The target was deoxyuridine 5'-triphosphate nucleotidohydrolase.

Target sequence: MTAAESNKTAPPTPPPAKRVKTTSTETMASTTTEVPTLSQSPPLLIKKLSNTAKLPTRGSAFAAGYDLYASQATSIPARGKALVETDISIAVPAGTYGRVAPRSGLASKHFIDTGAGVIDADYRGPVKVLLFNHSETEFPVAVGDRIAQLIVERIYTPEVVEVQELEESVRGAGGFGSTGTN

Starting minibinder: GSINYSPEEIRLFAEINADPELKKKAFEAYKQMKAENGIDDEEEEDEEDFLIPVRRMPKSYRRKFRAKYRRLQQ

Computed backbone of the complex, before any changes:
Amino acid sequence: MTAAESNKTAPPTPPPAKRVKTTSTETMASTTTEVPTLSQSPPLLIKKLSNTAKLPTRGSAFAAGYDLYASQATSIPARGKALVETDISIAVPAGTYGRVAPRSGLASKHFIDTGAGVIDADYRGPVKVLLFNHSETEFPVAVGDRIAQLIVERIYTPEVVEVQELEESVRGAGGFGSTGTN
Amino acid sequence: GSINYSPEEIRLFAEINADPELKKKAFEAYKQMKAENGIDDEEEEDEEDFLIPVRRMPKSYRRKFRAKYRRLQQ
Repeated sequence: MTAAESNKTAPPTPPPAKRVKTTSTETMASTTTEVPTLSQSPPLLIKKLSNTAKLPTRGSAFAAGYDLYASQATSIPARGKALVETDISIAVPAGTYGRVAPRSGLASKHFIDTGAGVIDADYRGPVKVLLFNHSETEFPVAVGDRIAQLIVERIYTPEVVEVQELEESVRGAGGFGSTGTN
Repeated sequence: GSINYSPEEIRLFAEINADPELKKKAFEAYKQMKAENGIDDEEEEDEEDFLIPVRRMPKSYRRKFRAKYRRLQQ
């Protein structure tokens, strides 16, 4: 006599997929469905915003990042900072974000560091690179210089849930890598 | 800042960065200029980045770089 008939019909297969890619009806697309399950990486999409912009490039097949190029000449003052234009807009794949990271040579030899640098997957504004110059010497930037790198990183964005207790783990609060067990 | 570039230099650096063939010639000019002037520094000899150290050199060396570059383009 329980009324619980919880047997729901299985939902139909996919949302009829066809949101039909095109027709202008689906302009707010990104909300709709599951992240695609691809056997290959989705593309990194780039729009140039000026004639001095350059597409990001990887230096090798195993490079973690894509070089970012200055679109305007500028200078980073000694002990100061500058916001350097790239004149690109990007779309990183869903489930990732873009991280602007320093180039190791600029960091080690010229003391150029990056600040900020998180590009959310839905950001479509111009990408700009915040550079700090930790040296005593002004650092000039020319159009077309490689000033930083873009790394596309997978992330999880789980719901935040407050709990009163956490399950214990092997490390616990004091069990960190000091096990030394071999 | 303490470093002044002529309008010619600014345009030249951008042109070199935009054209891979010019960049190869400019990189060769940079290496030759350093060798001819006894410059043994720790800067990278990277075909993509060499203009960074060039721009940080004293004006006299930047002139020598440009002269060498023009000769290689003949």

Every structure and every effect on binding described here came from computation, not experiment.

The first candidate changed the binder's N to S at position 4 and I to F at position 52. N4, in a loop, had no lasting target contact, while I52, in helix 3, lay against the target's H110 and F139. The pair was computed to be favorable and became the incumbent, the design to beat. S4 also made no lasting contact, but F52 met the target's L106, F139 and D145, and the binder's R55 settled against target P140. The broader ring probably filled this largely nonpolar patch better, although it was not tested alone.

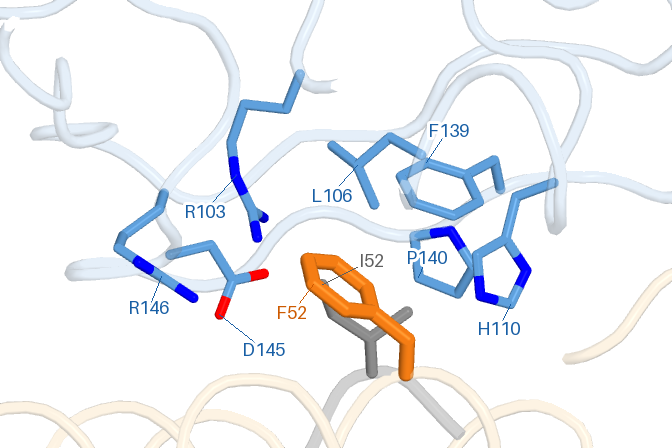
I to F at position 52 near target L106, H110 and F139, with the old side chain gray, the new one orange and target residues blue. Here and below, any dashes link polar atoms that lie close in one sampled model; the text follows the consensus of the predictions, so the two can differ.

Next came Y to R at position 5, F to M at 52 and R to L at 56. Y5, in a loop, had rested on target P140, F52 had filled the patch around F139, and R56, in helix 3, had grazed target H110 and T137. The calculation disfavored this candidate, so the incumbent stayed. No reliable pose emerged, but losing two aromatic contacts at once was a plausible cause.

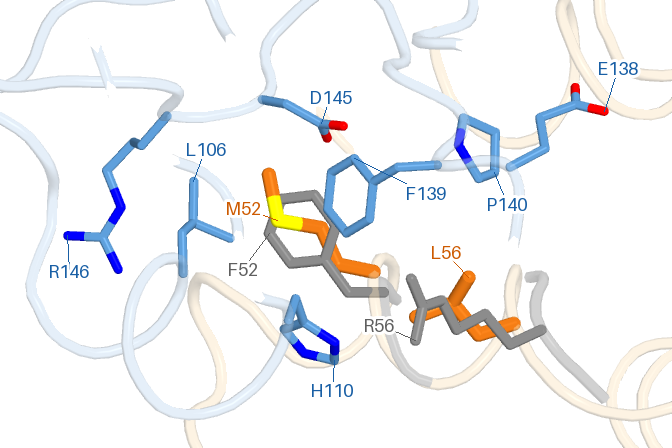
F to M at 52 and R to L at 56, near target L106, H110 and F139.

Another candidate combined F to R at position 52 with R to M at 56, again replacing the ring on target L106 and F139 and the light contact with H110 and T137. The modelled interaction got much weaker, and both changes were dropped. The binder could not be placed with confidence. A positive charge may have been costly on a nonpolar patch near the target's own arginines.

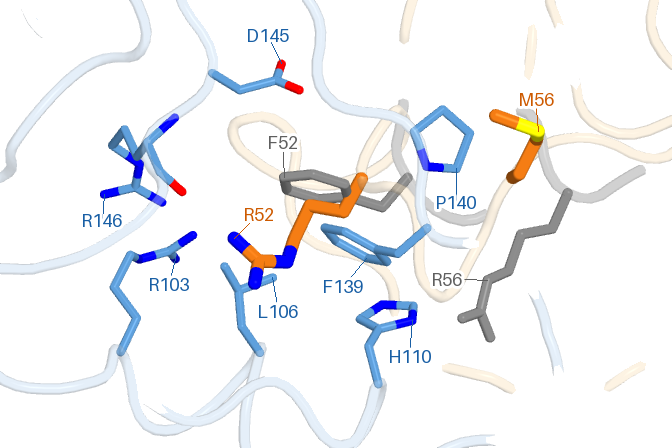
F to R at 52 and R to M at 56, laid onto the incumbent's pose near target L106, H110 and F139.

F to R at position 52 was then paired with Y to L at 5, replacing the rings on target F139 and P140, respectively. By the model, this candidate was far less likely to bind, and it was set aside without a dependable pose. Two large setbacks with different partners cast suspicion on R52.

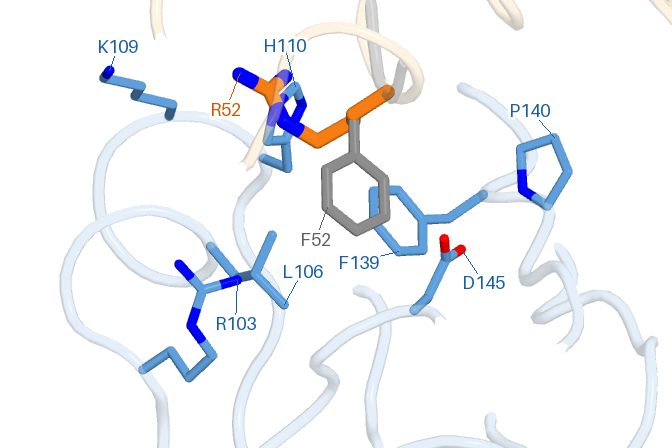
F to R at 52, laid onto the incumbent's pose near target R103, L106 and F139.

A single change followed, P to S at position 53, where the proline in helix 3 had no stable contact with the target. It was expected to enhance affinity and was carried forward. S53 only brushed target H110, too little to explain the gain. Since proline constrains the backbone, its removal may have let the helix sit more comfortably.

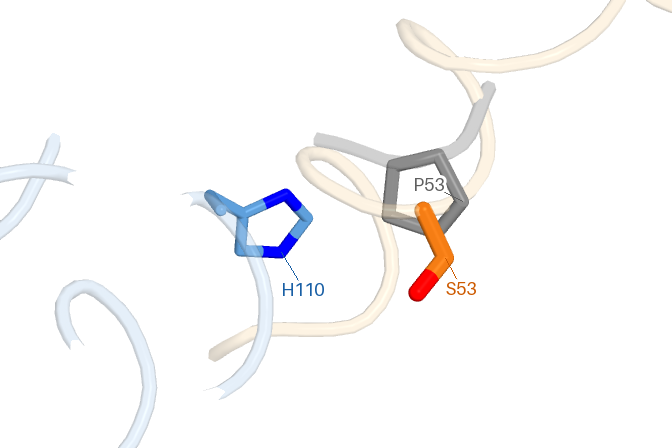
P to S at 53, beside target H110.

The next candidate changed E to Y at position 48 and R to H at 55. E48, in a loop, had leaned on target R146, while R55, in helix 3, had touched target P140 and formed a salt bridge with D145. The combination was computed to be unfavorable and was not kept. Y48 still met R146 and H55 still met P140, but the salt bridge was gone. Histidine, shorter and usually neutral, was probably a poor substitute, and losing the acid near R146 may also have mattered.

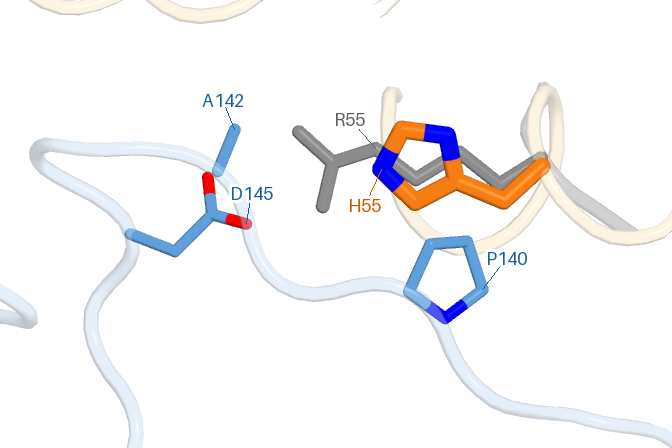
R to H at 55, near target P140, A142 and D145.

N to L at position 17 was tried with F to M at 52. N17, in helix 1, had hydrogen-bonded to the target's D145 and V143 backbone and lain against G144. F52 by now touched target H110 as well as L106, F139 and D145. The calculation strongly disfavored the pair, leaving the incumbent in place. The pose was uncertain, but a leucine side chain cannot form hydrogen bonds and methionine lacks a flat ring, so either change could have hurt.

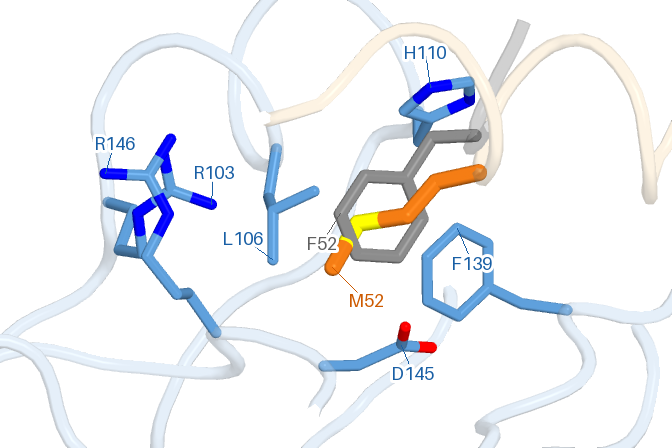
F to M at 52, near target L106, H110, F139 and D145.

Then came E to D at position 48, shortening the acid that lay on target R146, and F to I at 52, restoring the original residue at the F139 patch. This was expected to reduce affinity sharply and was discarded. With no trustworthy pose, the effects of shorter reach and a smaller hydrophobic surface could not be separated.

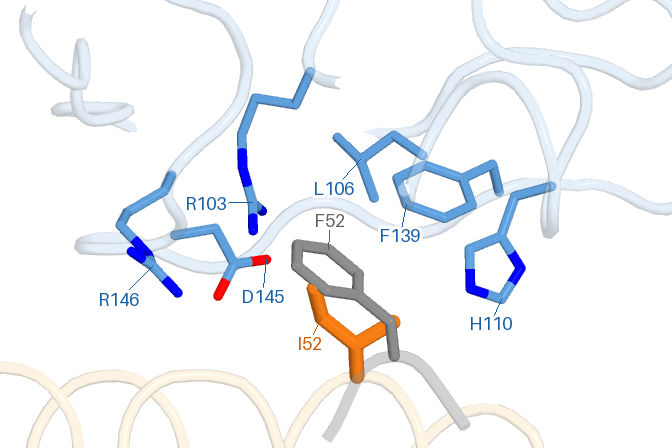
F to I at 52, near target L106, F139 and R146.

The same F to I change at position 52 was next combined with I to E at 10, a helix 1 residue that had just reached target A73. The modelled interaction weakened greatly, and the incumbent stood. No convincing pose was found. Besides removing the ring, this candidate put a charge beside a nonpolar residue, which may have added to the cost.

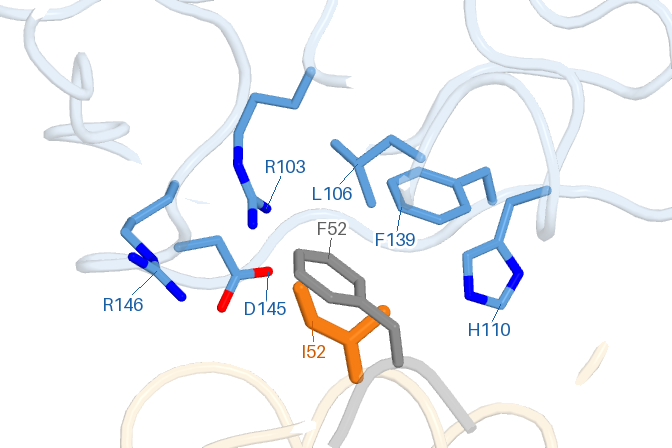
F to I at 52, near target H110, F139 and D145.

D to R at position 49 was tested alone. This loop aspartate had formed salt bridges with target R103 and R146. The candidate was far less likely to bind, by the model, and was rejected. Although its pose was unresolved, the likely reason was simple: reversing the charge turned attraction to the target's arginines into repulsion.

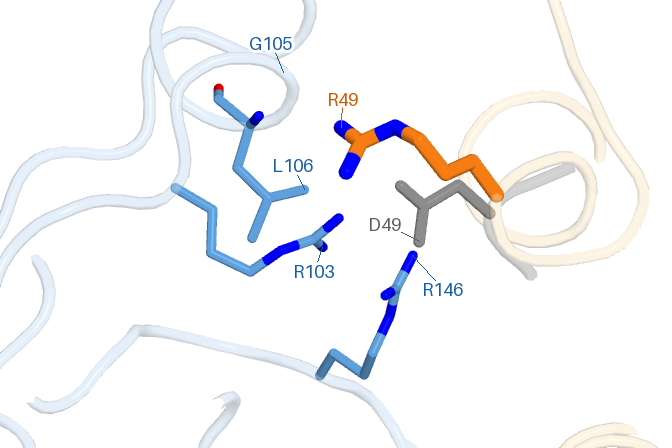
D to R at 49, laid onto the incumbent's pose near target R103 and R146.

The following candidate changed Y to I at position 5, which had rested on target P140, and I to F at 10, which had only skimmed target A73. The calculation favored it, and it became the incumbent. I5 kept the P140 contact, while F10 spread across A73, P140 and A142. Elsewhere, the binder's I3 met target E138, and its R56 gained hydrogen bonds to target N133 and the T137 backbone. The larger ring at 10 probably covered this small-residue surface better, though the credit belonged to the pair.

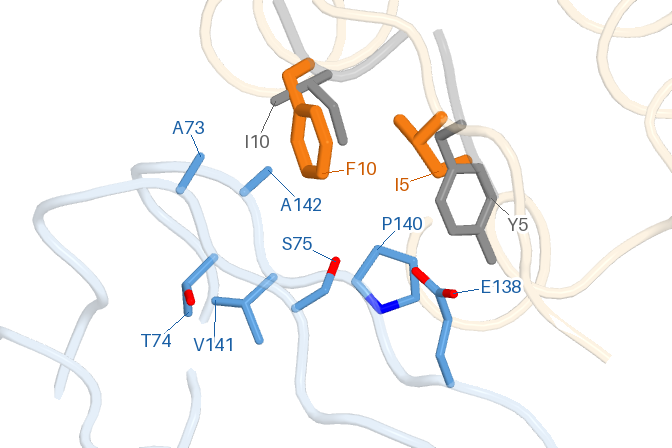
I to F at 10 and Y to I at 5, near target A73, P140 and A142.

E to I at position 48 came with R to Q at 55. E48 had lain along target R146, and R55 had paired with target D145 while touching P140 and hydrogen-bonding to its backbone. The result was computed to be highly unfavorable, so neither change was retained. The model gave no firm pose. As with the earlier changes to this pair, removing charges that complemented the target was a likely cause.

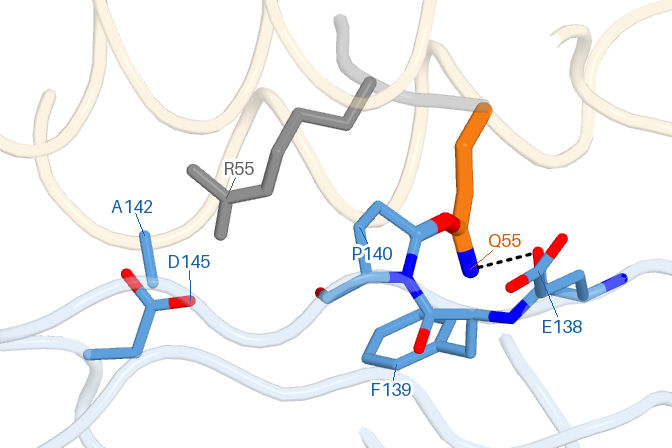
R to Q at 55, near target P140, A142 and D145.

Three changes were then made together: F to T at position 10, D to E at 49 and R to P at 55. F10 had covered target A73, P140 and A142, D49 had paired with target R103, and R55 with target D145. A large drop in affinity was expected, and the incumbent remained. No pose could be trusted. Threonine offered less surface, glutamate shifted the charge, and proline both removed a salt bridge partner and risked distorting helix 3.

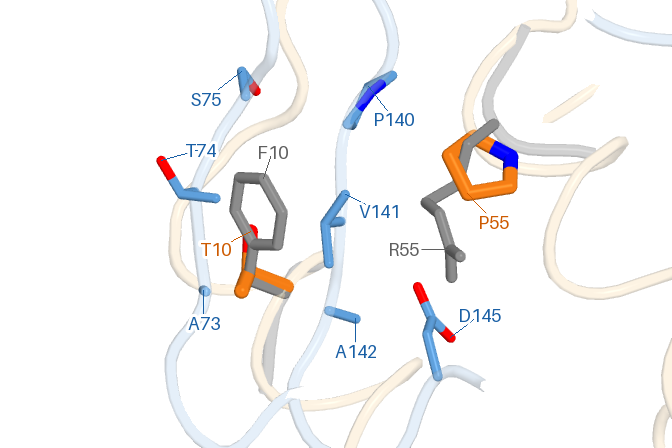
F to T at 10 and R to P at 55, laid onto the incumbent's pose near target A73, P140 and D145.

Another candidate changed I to P at position 5, F to Y at 13 and R to Q at 56. I5 had sat on target P140, and F13, in helix 1, had lightly touched target A142. R56 had hydrogen-bonded to target H110, N133, S135, T137 and E138 and lain against F139. The modelled interaction got stronger, and all three changes were adopted. P5 stayed on P140, Y13 sat more fully on A142, and Q56 hydrogen-bonded only to T137 and the E138 backbone. The binder's S4 gained a hydrogen bond to target E138 and its D46 a salt bridge to target R146, while its I3 lost contact with T137. These gains may have outweighed the losses, but the contacts did not single out a cause.

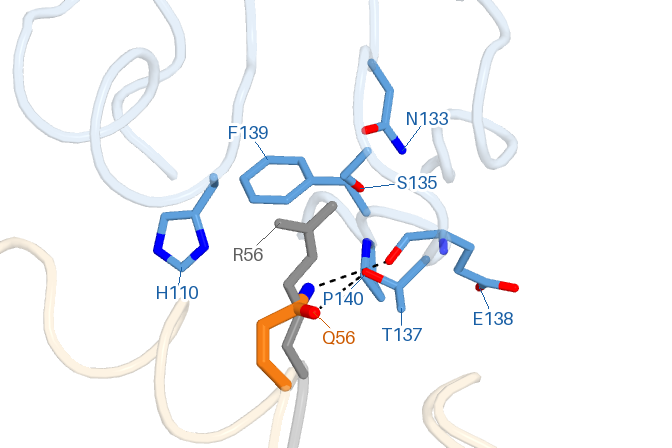
R to Q at 56, near target H110, T137 and E138.

Y to F at position 13, on target A142, was then combined with F to I at 52, on target L106, H110, F139 and D145. The calculation disfavored this candidate by a wide margin, and it was not adopted. It had no credible pose. Both residues had been present in the starting design, so their return suggested that the hydroxyl at 13, the ring at 52, or both had contributed to the gains.

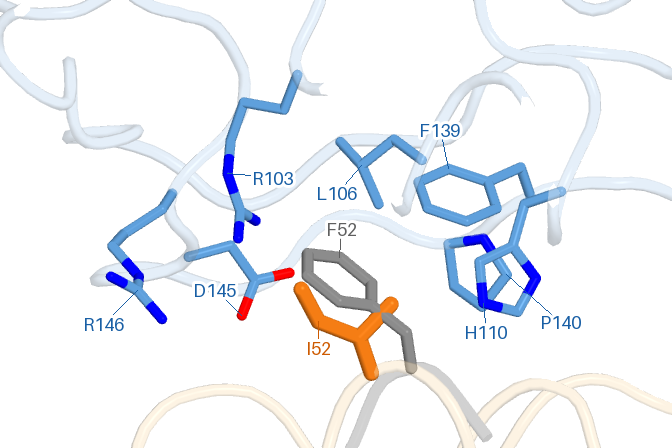
F to I at 52, near target L106, H110 and F139.

The best design overall carried S4, P5, F10, Y13, F52, S53 and Q56. It was predicted to bind far better than the starting design, with a confidently modelled interface.

Final sequence: GSISPSPEEFRLYAEINADPELKKKAFEAYKQMKAENGIDDEEEEDEEDFLFSVRQMPKSYRRKFRAKYRRLQQ

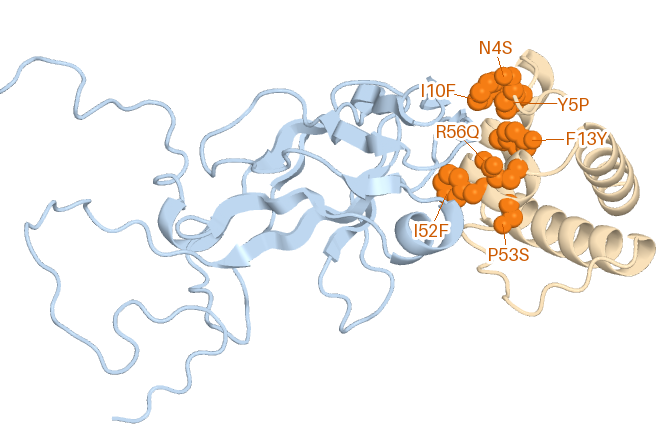
The final complex, with the target pale blue, the binder pale orange and side chains that differ from the start as orange spheres.

For this target, the predictions favored aromatic side chains on two largely nonpolar patches: binder F52 against target L106, H110 and F139, and binder F10 and Y13 on the surface formed by target A73, P140 and A142. Around them, they favored complementary charges, with acids at binder positions 46, 48 and 49 facing target R103 and R146, and arginine at 55 facing target D145. The preferred design also kept N17 for hydrogen bonds to target V143 and D145, polar S4 and Q56 near target T137 and E138, and a compact nonpolar residue at 5 on target P140. Serine was favored over proline at 53.

The clearest thing to avoid, by the model, was a positive charge at 49. Every candidate that gave up F52, R55, E48 or N17, or put a polar residue at 10, was also disfavored, although those changes were only tested in combination.